Biochemist: The target is a pentapeptide repeat-containing protein from Bacillaceae: MASKIKIEQPKIPQGLFQANFQDMDENYLNMCIISNCSITEEDIDKICFEQVVFKNVIFIDVTFRNIELIDVTFEKCDLSNTDFSNASIHRVEFKDSKILGLNLPEATLRNVLFDNCHANLSSFGYANLK

The starting nanobody, numbered sequentially along its chain, is: QVQLVESGGGLVQAGGSLRLSCAVSGRTDMIKAMGWFRQAPGKEREFVAGIYLSTGGIYVADSAKGRFTISRDNAKNSVYLQMDSLKPEDTALYYCAAADNVGPRRRRRRRFQLYWGQGTQVTVSS

Computed backbone of the complex, before any changes:
């Protein structure tokens, strides 16, 4: 008999405005979808994404130290070698995404789901499993 | 604190045009973005087009690109959706939407608030 652990999914409302990273104000972006683009050469401390969907986004040379993610979905994203040190991650899903080398030292993760992702030892799921 | 009233919906033949209007009233100084969404029967509400007021950024969904144009008139506190080359698939209830950033801007806990109009029906006959 298979055991199933229930992980809380991101709580994202309907009706997300489309946005780009440049629409962010004061290191905070919420209630939007960012899609079909790349985020490149960013080095930001304490950036926060809340109720955001990233779809088909490539992160290149990105460091978001002390990032806070609340109710976020990464779908078909490439986060390879991206630095999320000291991240606070709550109700986040990585779906169909490349997270190889995603750096999560000292991160706190609650309710994190990895679905069909490419990962290695530096990719950590601390969600409640089994 | 923000009220949105849509107008301009109706019945139109395929290939025709409609112009939707949204009048915005109330506390408009905190509005960050405005736009249009639609919901067809049995489908989820989907983004159609939007404007970010501080940056002037304009976004149009792929299904509407090249056919729909969003614009704004600050003097009248109005947002418009010009809909050209309409298809039966565009049949839906169209909602005006606004997003503001209420509460202290320096706190990461400050919630984004969405406001919706009542919707205006667009029906495109073949």
């Amino acid at each position: 008999m298979a055991s199933k652990i229930k992980i809380e999914q991101p709580k994202i409302p309907q009706g997300l405005f489309q946005a780009n990273f440049q629409d962010m104000d004061e290191n905070y972006l919420n209630m939007c979808i960012i899609s079909n683009c790349s985020i490149t050469e960013e080095d930001i401390d304490k950036i926060c994404f809340e109720q955001v969907v990233f779809k088909n986004v490539i992160f290149i040379d990105v460091t978001f130290r002390n990032i806070e993610l609340i109710d976020v979905t990464f779908e078909k994203c490439d986060l390879s070698n991206t630095d999320f040190s000291n991240a606070s991650i709550h109700r986040v899903e990585f779906k169909d995404s490349k997270i190889l080398g995603l750096n999560l030292p000292e991160a706190t993760l609650r309710n994190v789901l990895f679905d069909n992702c490419h990962a290695n030892l530096s990719s950590f799921g601390y969600a409640n499993l089994k | 604190q923000v009220q949105l009233v849509e107008s301009g919906g109706g019945l139109v033949q395929a290939g025709g045009s409609l112009r939707l209007s949204c009048a915005v009233s109330g506390r408009t100084d905190m509005i960050k973005a405005m736009g249009w969404f639609r919901q067809a029967p049995g489908k989820e509400r989907e983004f159609v087009a939007g404007i970010y007021l501080s940056t002037g950024g304009i976004y149009v969904a792929d299904s509407a690109k090249g056919r729909f144009t969003i614009s704004r008139d600050n003097a009248k506190n109005s947002v418009y959706l010009q809909m050209d080359s309409l298809k039966p698939e565009d049949t839906a209830l169209y909602y005006c939407a606004a997003a503001d950033n209420v509460g202290p801007r320096r706190r990461r806990r400050r919630r984004f608030q969405l406001y919706w109009g009542q919707g205006t029906q667009v029906t495109v006959s073949s």

Structural biologist: The structures and binding outcomes here are all predictions, with no measurements behind them.

Biochemist: What does T55Y/R110W do?

Structural biologist: It is predicted to destabilize the complex severely. Binder Thr55 in CDR2 hydrogen-bonds to target Asp23, while Arg110 in CDR3 only grazes target Tyr28. The mutant cannot be placed reliably, so its contacts are unknown.

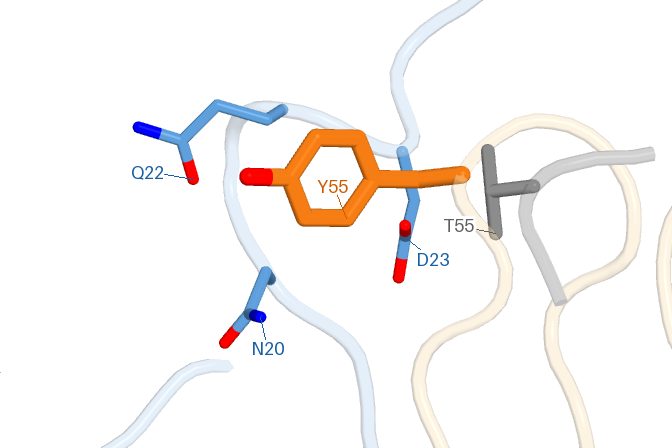
T55Y, with the old side chain gray, the new one orange, and target Asn20, Gln22 and Asp23 blue. Each close-up shows one of several predicted models, with close polar atoms joined by dashes; the discussion ignores those that don't recur across predictions.

Biochemist: And Y52L/R111Q?

Structural biologist: Strong destabilization is predicted again. Binder Tyr52 in CDR2 lies against target Phe17, Gln18, Ala19 and Asp23 and hydrogen-bonds to the Gln18 backbone. Binder Arg111 in CDR3 forms a salt bridge with target Glu50. Leucine lacks the hydroxyl and glutamine the charge, so either loss could matter, but no dependable structure emerges.

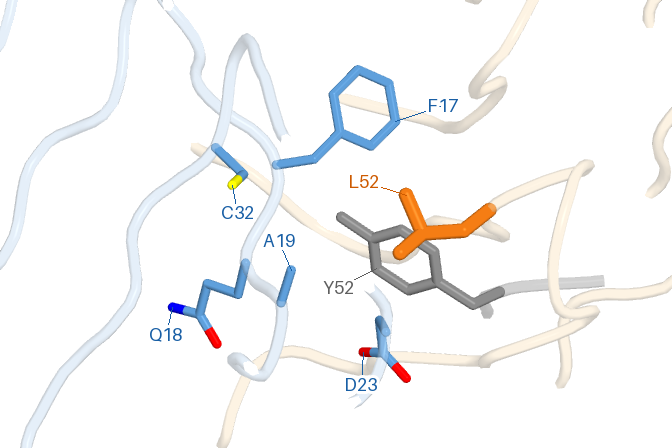
Y52L beside target Phe17, Gln18, Ala19 and Asp23.

Biochemist: How about T55N/Y59T, both in CDR2?

Structural biologist: That pair is predicted to destabilize the complex. Binder Asn55 keeps the hydrogen bond to target Asp23. Binder Tyr59 covers target Gln18 through Asn20 and bonds to Asp23 and the Asn20 backbone, whereas threonine reaches only Gln18. Binder Tyr52 also loses hold of target Gln18. The missing ring is the likelier cause.

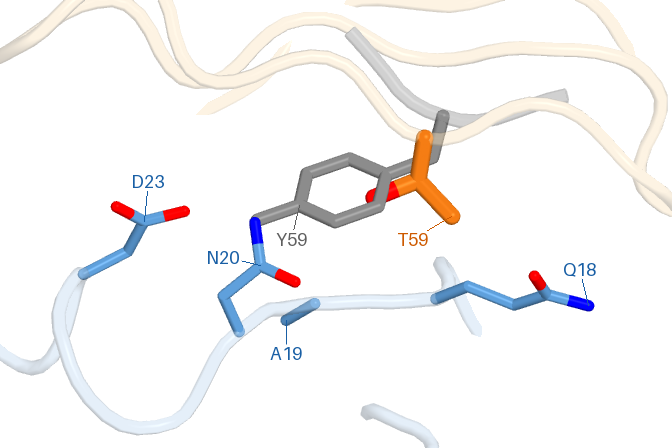
Y59T with target Gln18, Ala19, Asn20 and Asp23.

Biochemist: What about R109T alone?

Structural biologist: The complex is predicted to be destabilized. Arg109 in CDR3 merely brushes target Glu68, and threonine makes no lasting contact. Elsewhere, binder Phe112 gains contact with target Gln51 but loses its backbone hydrogen bond to target Asn30, and binder Tyr52 stops resting on target Gln18. The effect may be indirect.

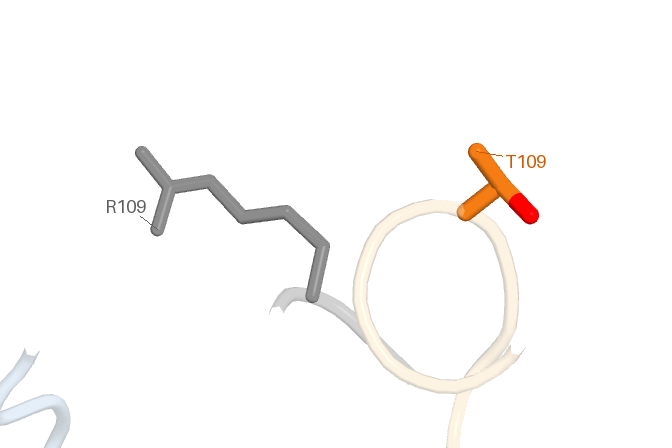
R109T, with the old binder laid onto the new pose and no target residue near enough to draw.

Biochemist: And G35W/R108K?

Structural biologist: It is predicted to destabilize the complex greatly, leaving no credible binding arrangement. Gly35 in CDR1 sits just within reach of target Phe17, so tryptophan may not fit. Binder Arg108 has no regular partner, though its change cannot be ruled out.

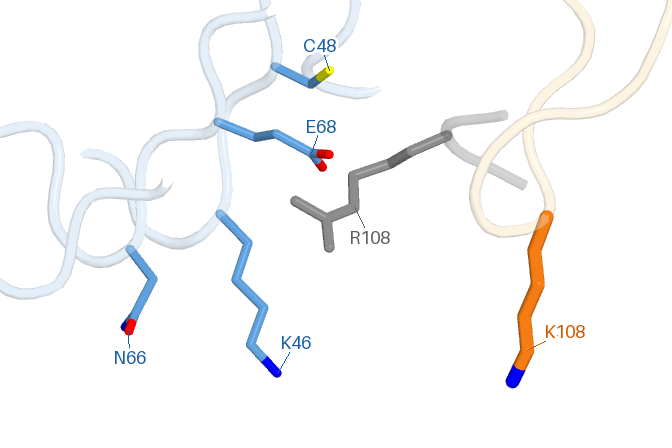
R108K laid onto the earlier pose, near target Lys46, Cys48, Asn66 and Glu68.

Biochemist: What happens with A33D/R108Y/R110L?

Structural biologist: The prediction is heavy destabilization, with no trustworthy pose. Ala33 in CDR1 rests on target Phe17, and aspartate would put a charge against that hydrophobic ring. That is a plausible cause, but two binder arginines with little target contact disappear too.

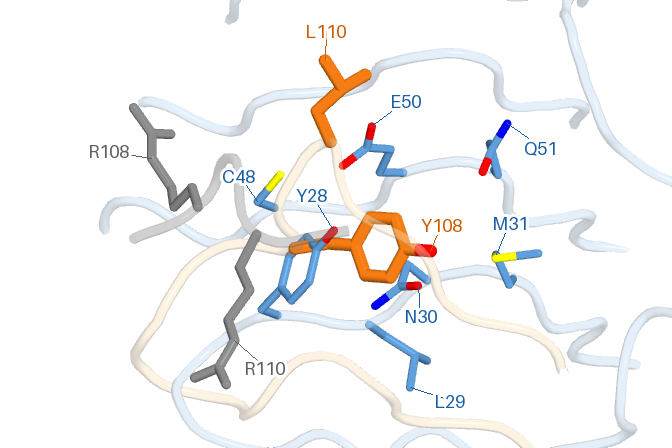
R108Y/R110L laid onto the earlier pose, with target residues including Tyr28, Asn30 and Glu50.

Biochemist: And S54R/R109S/R111E?

Structural biologist: This mutant is predicted to stabilize the complex greatly and replaces the starting design as the baseline. Ser54 in CDR2 has no steady partner, but arginine hydrogen-bonds to the backbone of target Gln22, Asp23 and Met24 and forms a salt bridge with Asp25. Its long, positive side chain suits that acidic stretch.

Binder Ser109 and Glu111 make no lasting contacts, so the bridge from position 111 to target Glu50 goes. The pose shifts, and binder Lys32 takes over from Phe112 in hydrogen-bonding to target Asn30. Arg54 looks important, but the three changes come together.

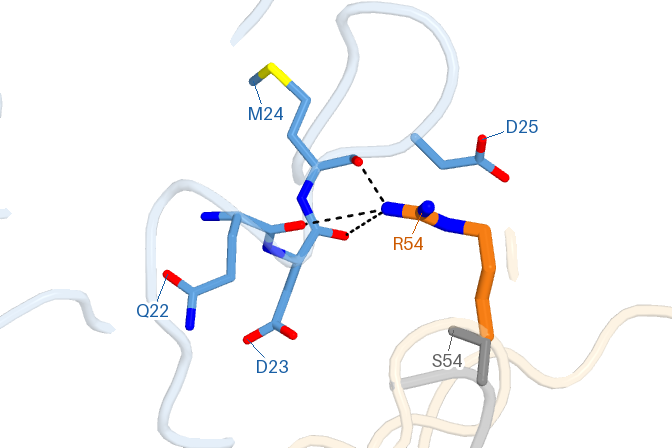
S54R beside target Gln22, Asp23, Met24 and Asp25.

Biochemist: What does R106H do on that baseline?

Structural biologist: Predicted stability is essentially unchanged, and the baseline stays. Neither side chain at this CDR3 position engages the target consistently here.

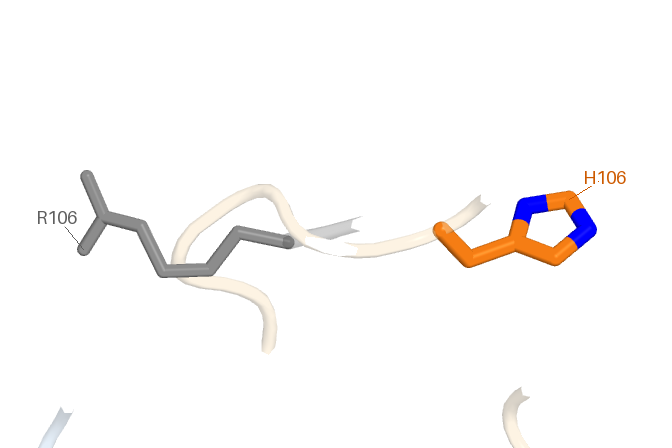
R106H, with the old binder laid onto the new pose and no target residue within drawing range.

Biochemist: And V102A/R106H?

Structural biologist: The pair is predicted to be about neutral, so it is not kept. Valine and alanine at CDR3 position 102 both skim target Tyr28 and Asn30, and binder His106 remains unengaged. A salt bridge appears between binder Arg107 and target Glu68 without evident benefit.

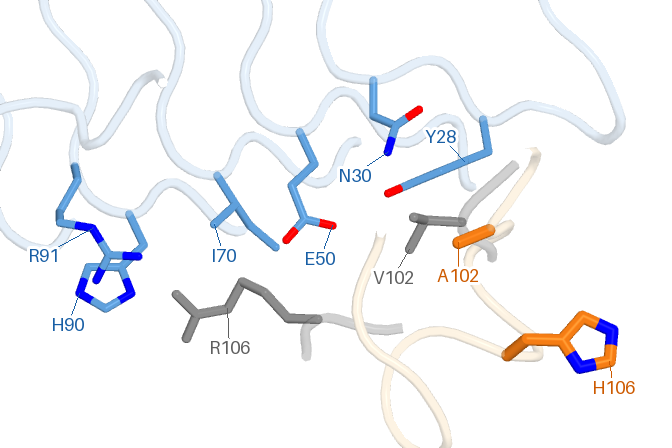
V102A/R106H with target residues including Tyr28, Asn30 and Glu50.

Biochemist: How does G50K fare?

Structural biologist: It is predicted to destabilize the complex sharply. Gly50 in CDR2 lightly touches target Phe17, and the mutant finds no reliable placement. Probably a long, charged side chain cannot be accommodated beside that ring.

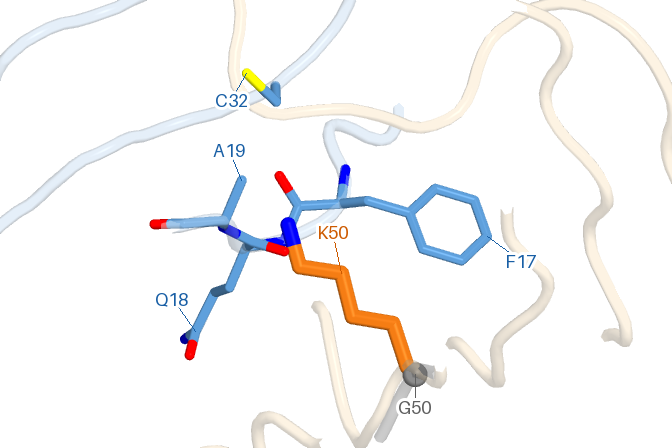
G50K laid onto the earlier pose, with target Phe17, Gln18, Ala19 and Cys32.

Biochemist: What about R54E/D100S?

Structural biologist: A large destabilization is predicted. Binder Glu54 loses all the arginine's contacts, and its negative charge would be expected to repel target Asp25. In CDR3, Ser100 gives up only a faint contact with target Asn30. This supports a role for binder Arg54 without isolating it.

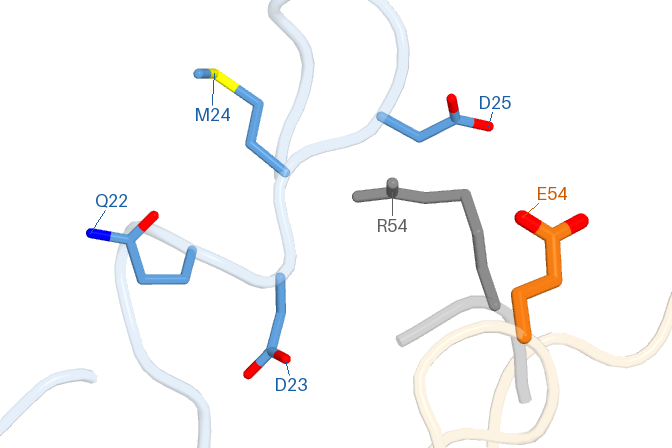
R54E with target Gln22, Asp23, Met24 and Asp25.

Biochemist: And T55R/Y59L/R106Y?

Structural biologist: Together they are predicted to destabilize the complex badly, and no convincing structure results. Binder Thr55 and Tyr59 both hydrogen-bond to target Asp23, and leucine cannot replace tyrosine's polar contacts. Disturbing that pair seems likelier to matter than changing the unengaged binder Arg106.

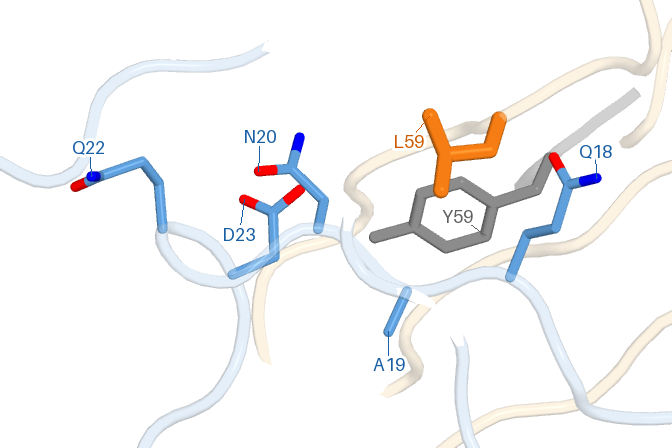
Y59L with target Gln18, Ala19, Asn20, Gln22 and Asp23.

Biochemist: What does Y52W do?

Structural biologist: It is predicted to stabilize the complex and joins the baseline. Binder Trp52 keeps the hydrogen bond to the target Gln18 backbone and still lies against Ala19 and Asp23. It trades packing against Gln18 for target Phe17, Leu29 and Cys32, while binder Thr55 settles against target Asp23. The larger ring apparently covers more hydrophobic surface while still donating a hydrogen bond.

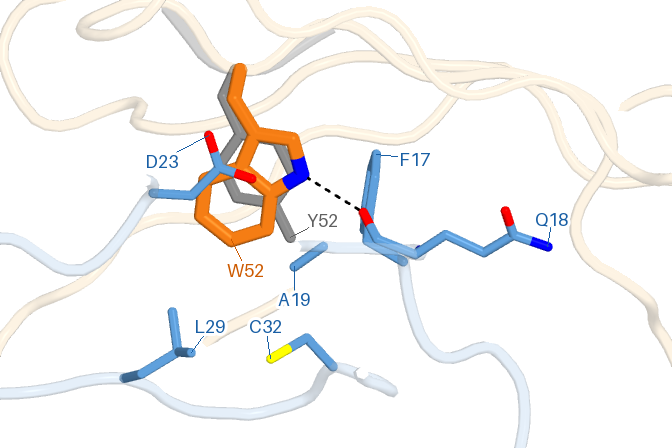
Y52W among target Phe17, Gln18, Ala19, Asp23, Leu29 and Cys32.

Biochemist: And T55Y/L114I?

Structural biologist: This mutant is predicted to destabilize the complex. Binder Tyr55 loses threonine's hydrogen bond to target Asp23, and neighboring binder Arg54 loses its bonds to the target Gln22 and Met24 backbone, perhaps through crowding. In CDR3, Leu114 contacts target Phe17 and Met31, but isoleucine keeps only Met31. Either change could contribute.

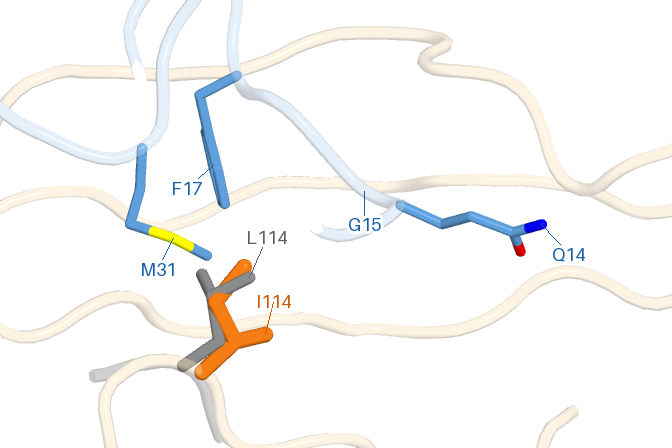
L114I near target Gln14, Gly15, Phe17 and Met31.

Biochemist: How about I58T/A99L?

Structural biologist: Stabilization is predicted, and both changes enter the baseline. Ala99 in CDR3 contacts target Phe17, while leucine also reaches Met31, plausibly filling out the hydrophobic contact. CDR2 position 58 has no steady partner before or after, though binder Tyr59 gains a hydrogen bond to target Asn20, so the credit may be shared.

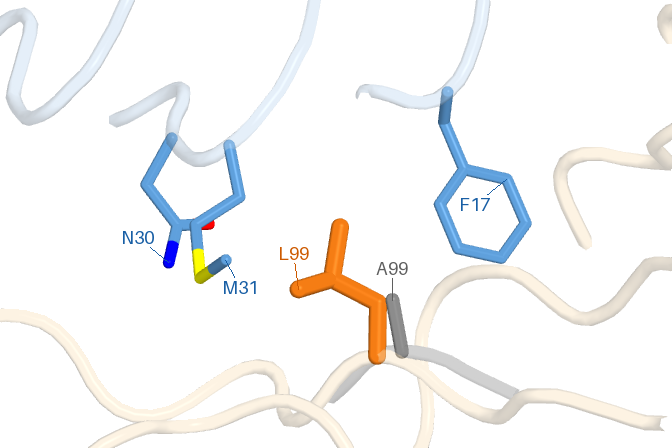
A99L beside target Phe17, Asn30 and Met31.

Biochemist: Which design comes out best overall?

Structural biologist: That one, carrying Y52W/S54R/I58T/A99L/R109S/R111E. These changes are predicted to stabilize the complex greatly relative to the start, and the interface is modelled with confidence. Its sequence is: QVQLVESGGGLVQAGGSLRLSCAVSGRTDMIKAMGWFRQAPGKEREFVAGIWLRTGGTYVADSAKGRFTISRDNAKNSVYLQMDSLKPEDTALYYCAALDNVGPRRRRSREFQLYWGQGTQVTVSS

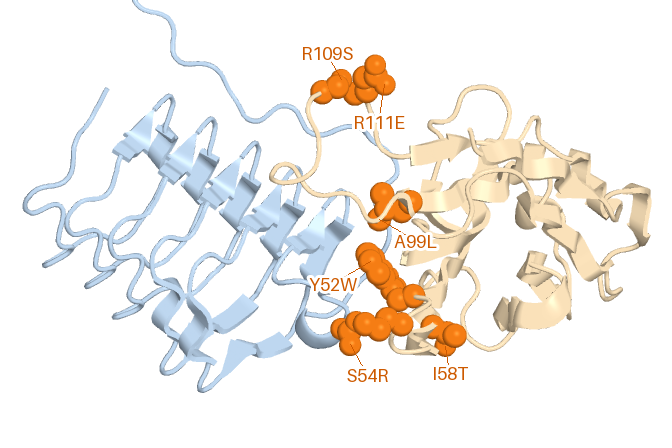
The final complex, with the target pale blue, the binder pale orange, and side chains that differ from the start as orange spheres.

Biochemist: So what does this target want from a binder?

Structural biologist: The predictions favor a nonpolar cradle for target Phe17, built from binder Ala33, Phe37, Phe47, Ala97 and Leu99, with Leu99 and Leu114 covering target Met31. In CDR2, they favor tryptophan at 52 for packing and hydrogen bonding, arginine at 54 facing target Asp25, and a small polar residue at 55 alongside Tyr59 to hold target Asp23. Binder Arg106, Arg107 and Arg110 end up paired with target Glu26 or Glu50, though the value of those bridges is unclear.

They disfavor bulk or charge at binder positions 33, 35 and 50, an acid at 54, a large residue at 55, and losing the rings at 52 or 59. Of those warnings, only the one at 50 rests on a single change.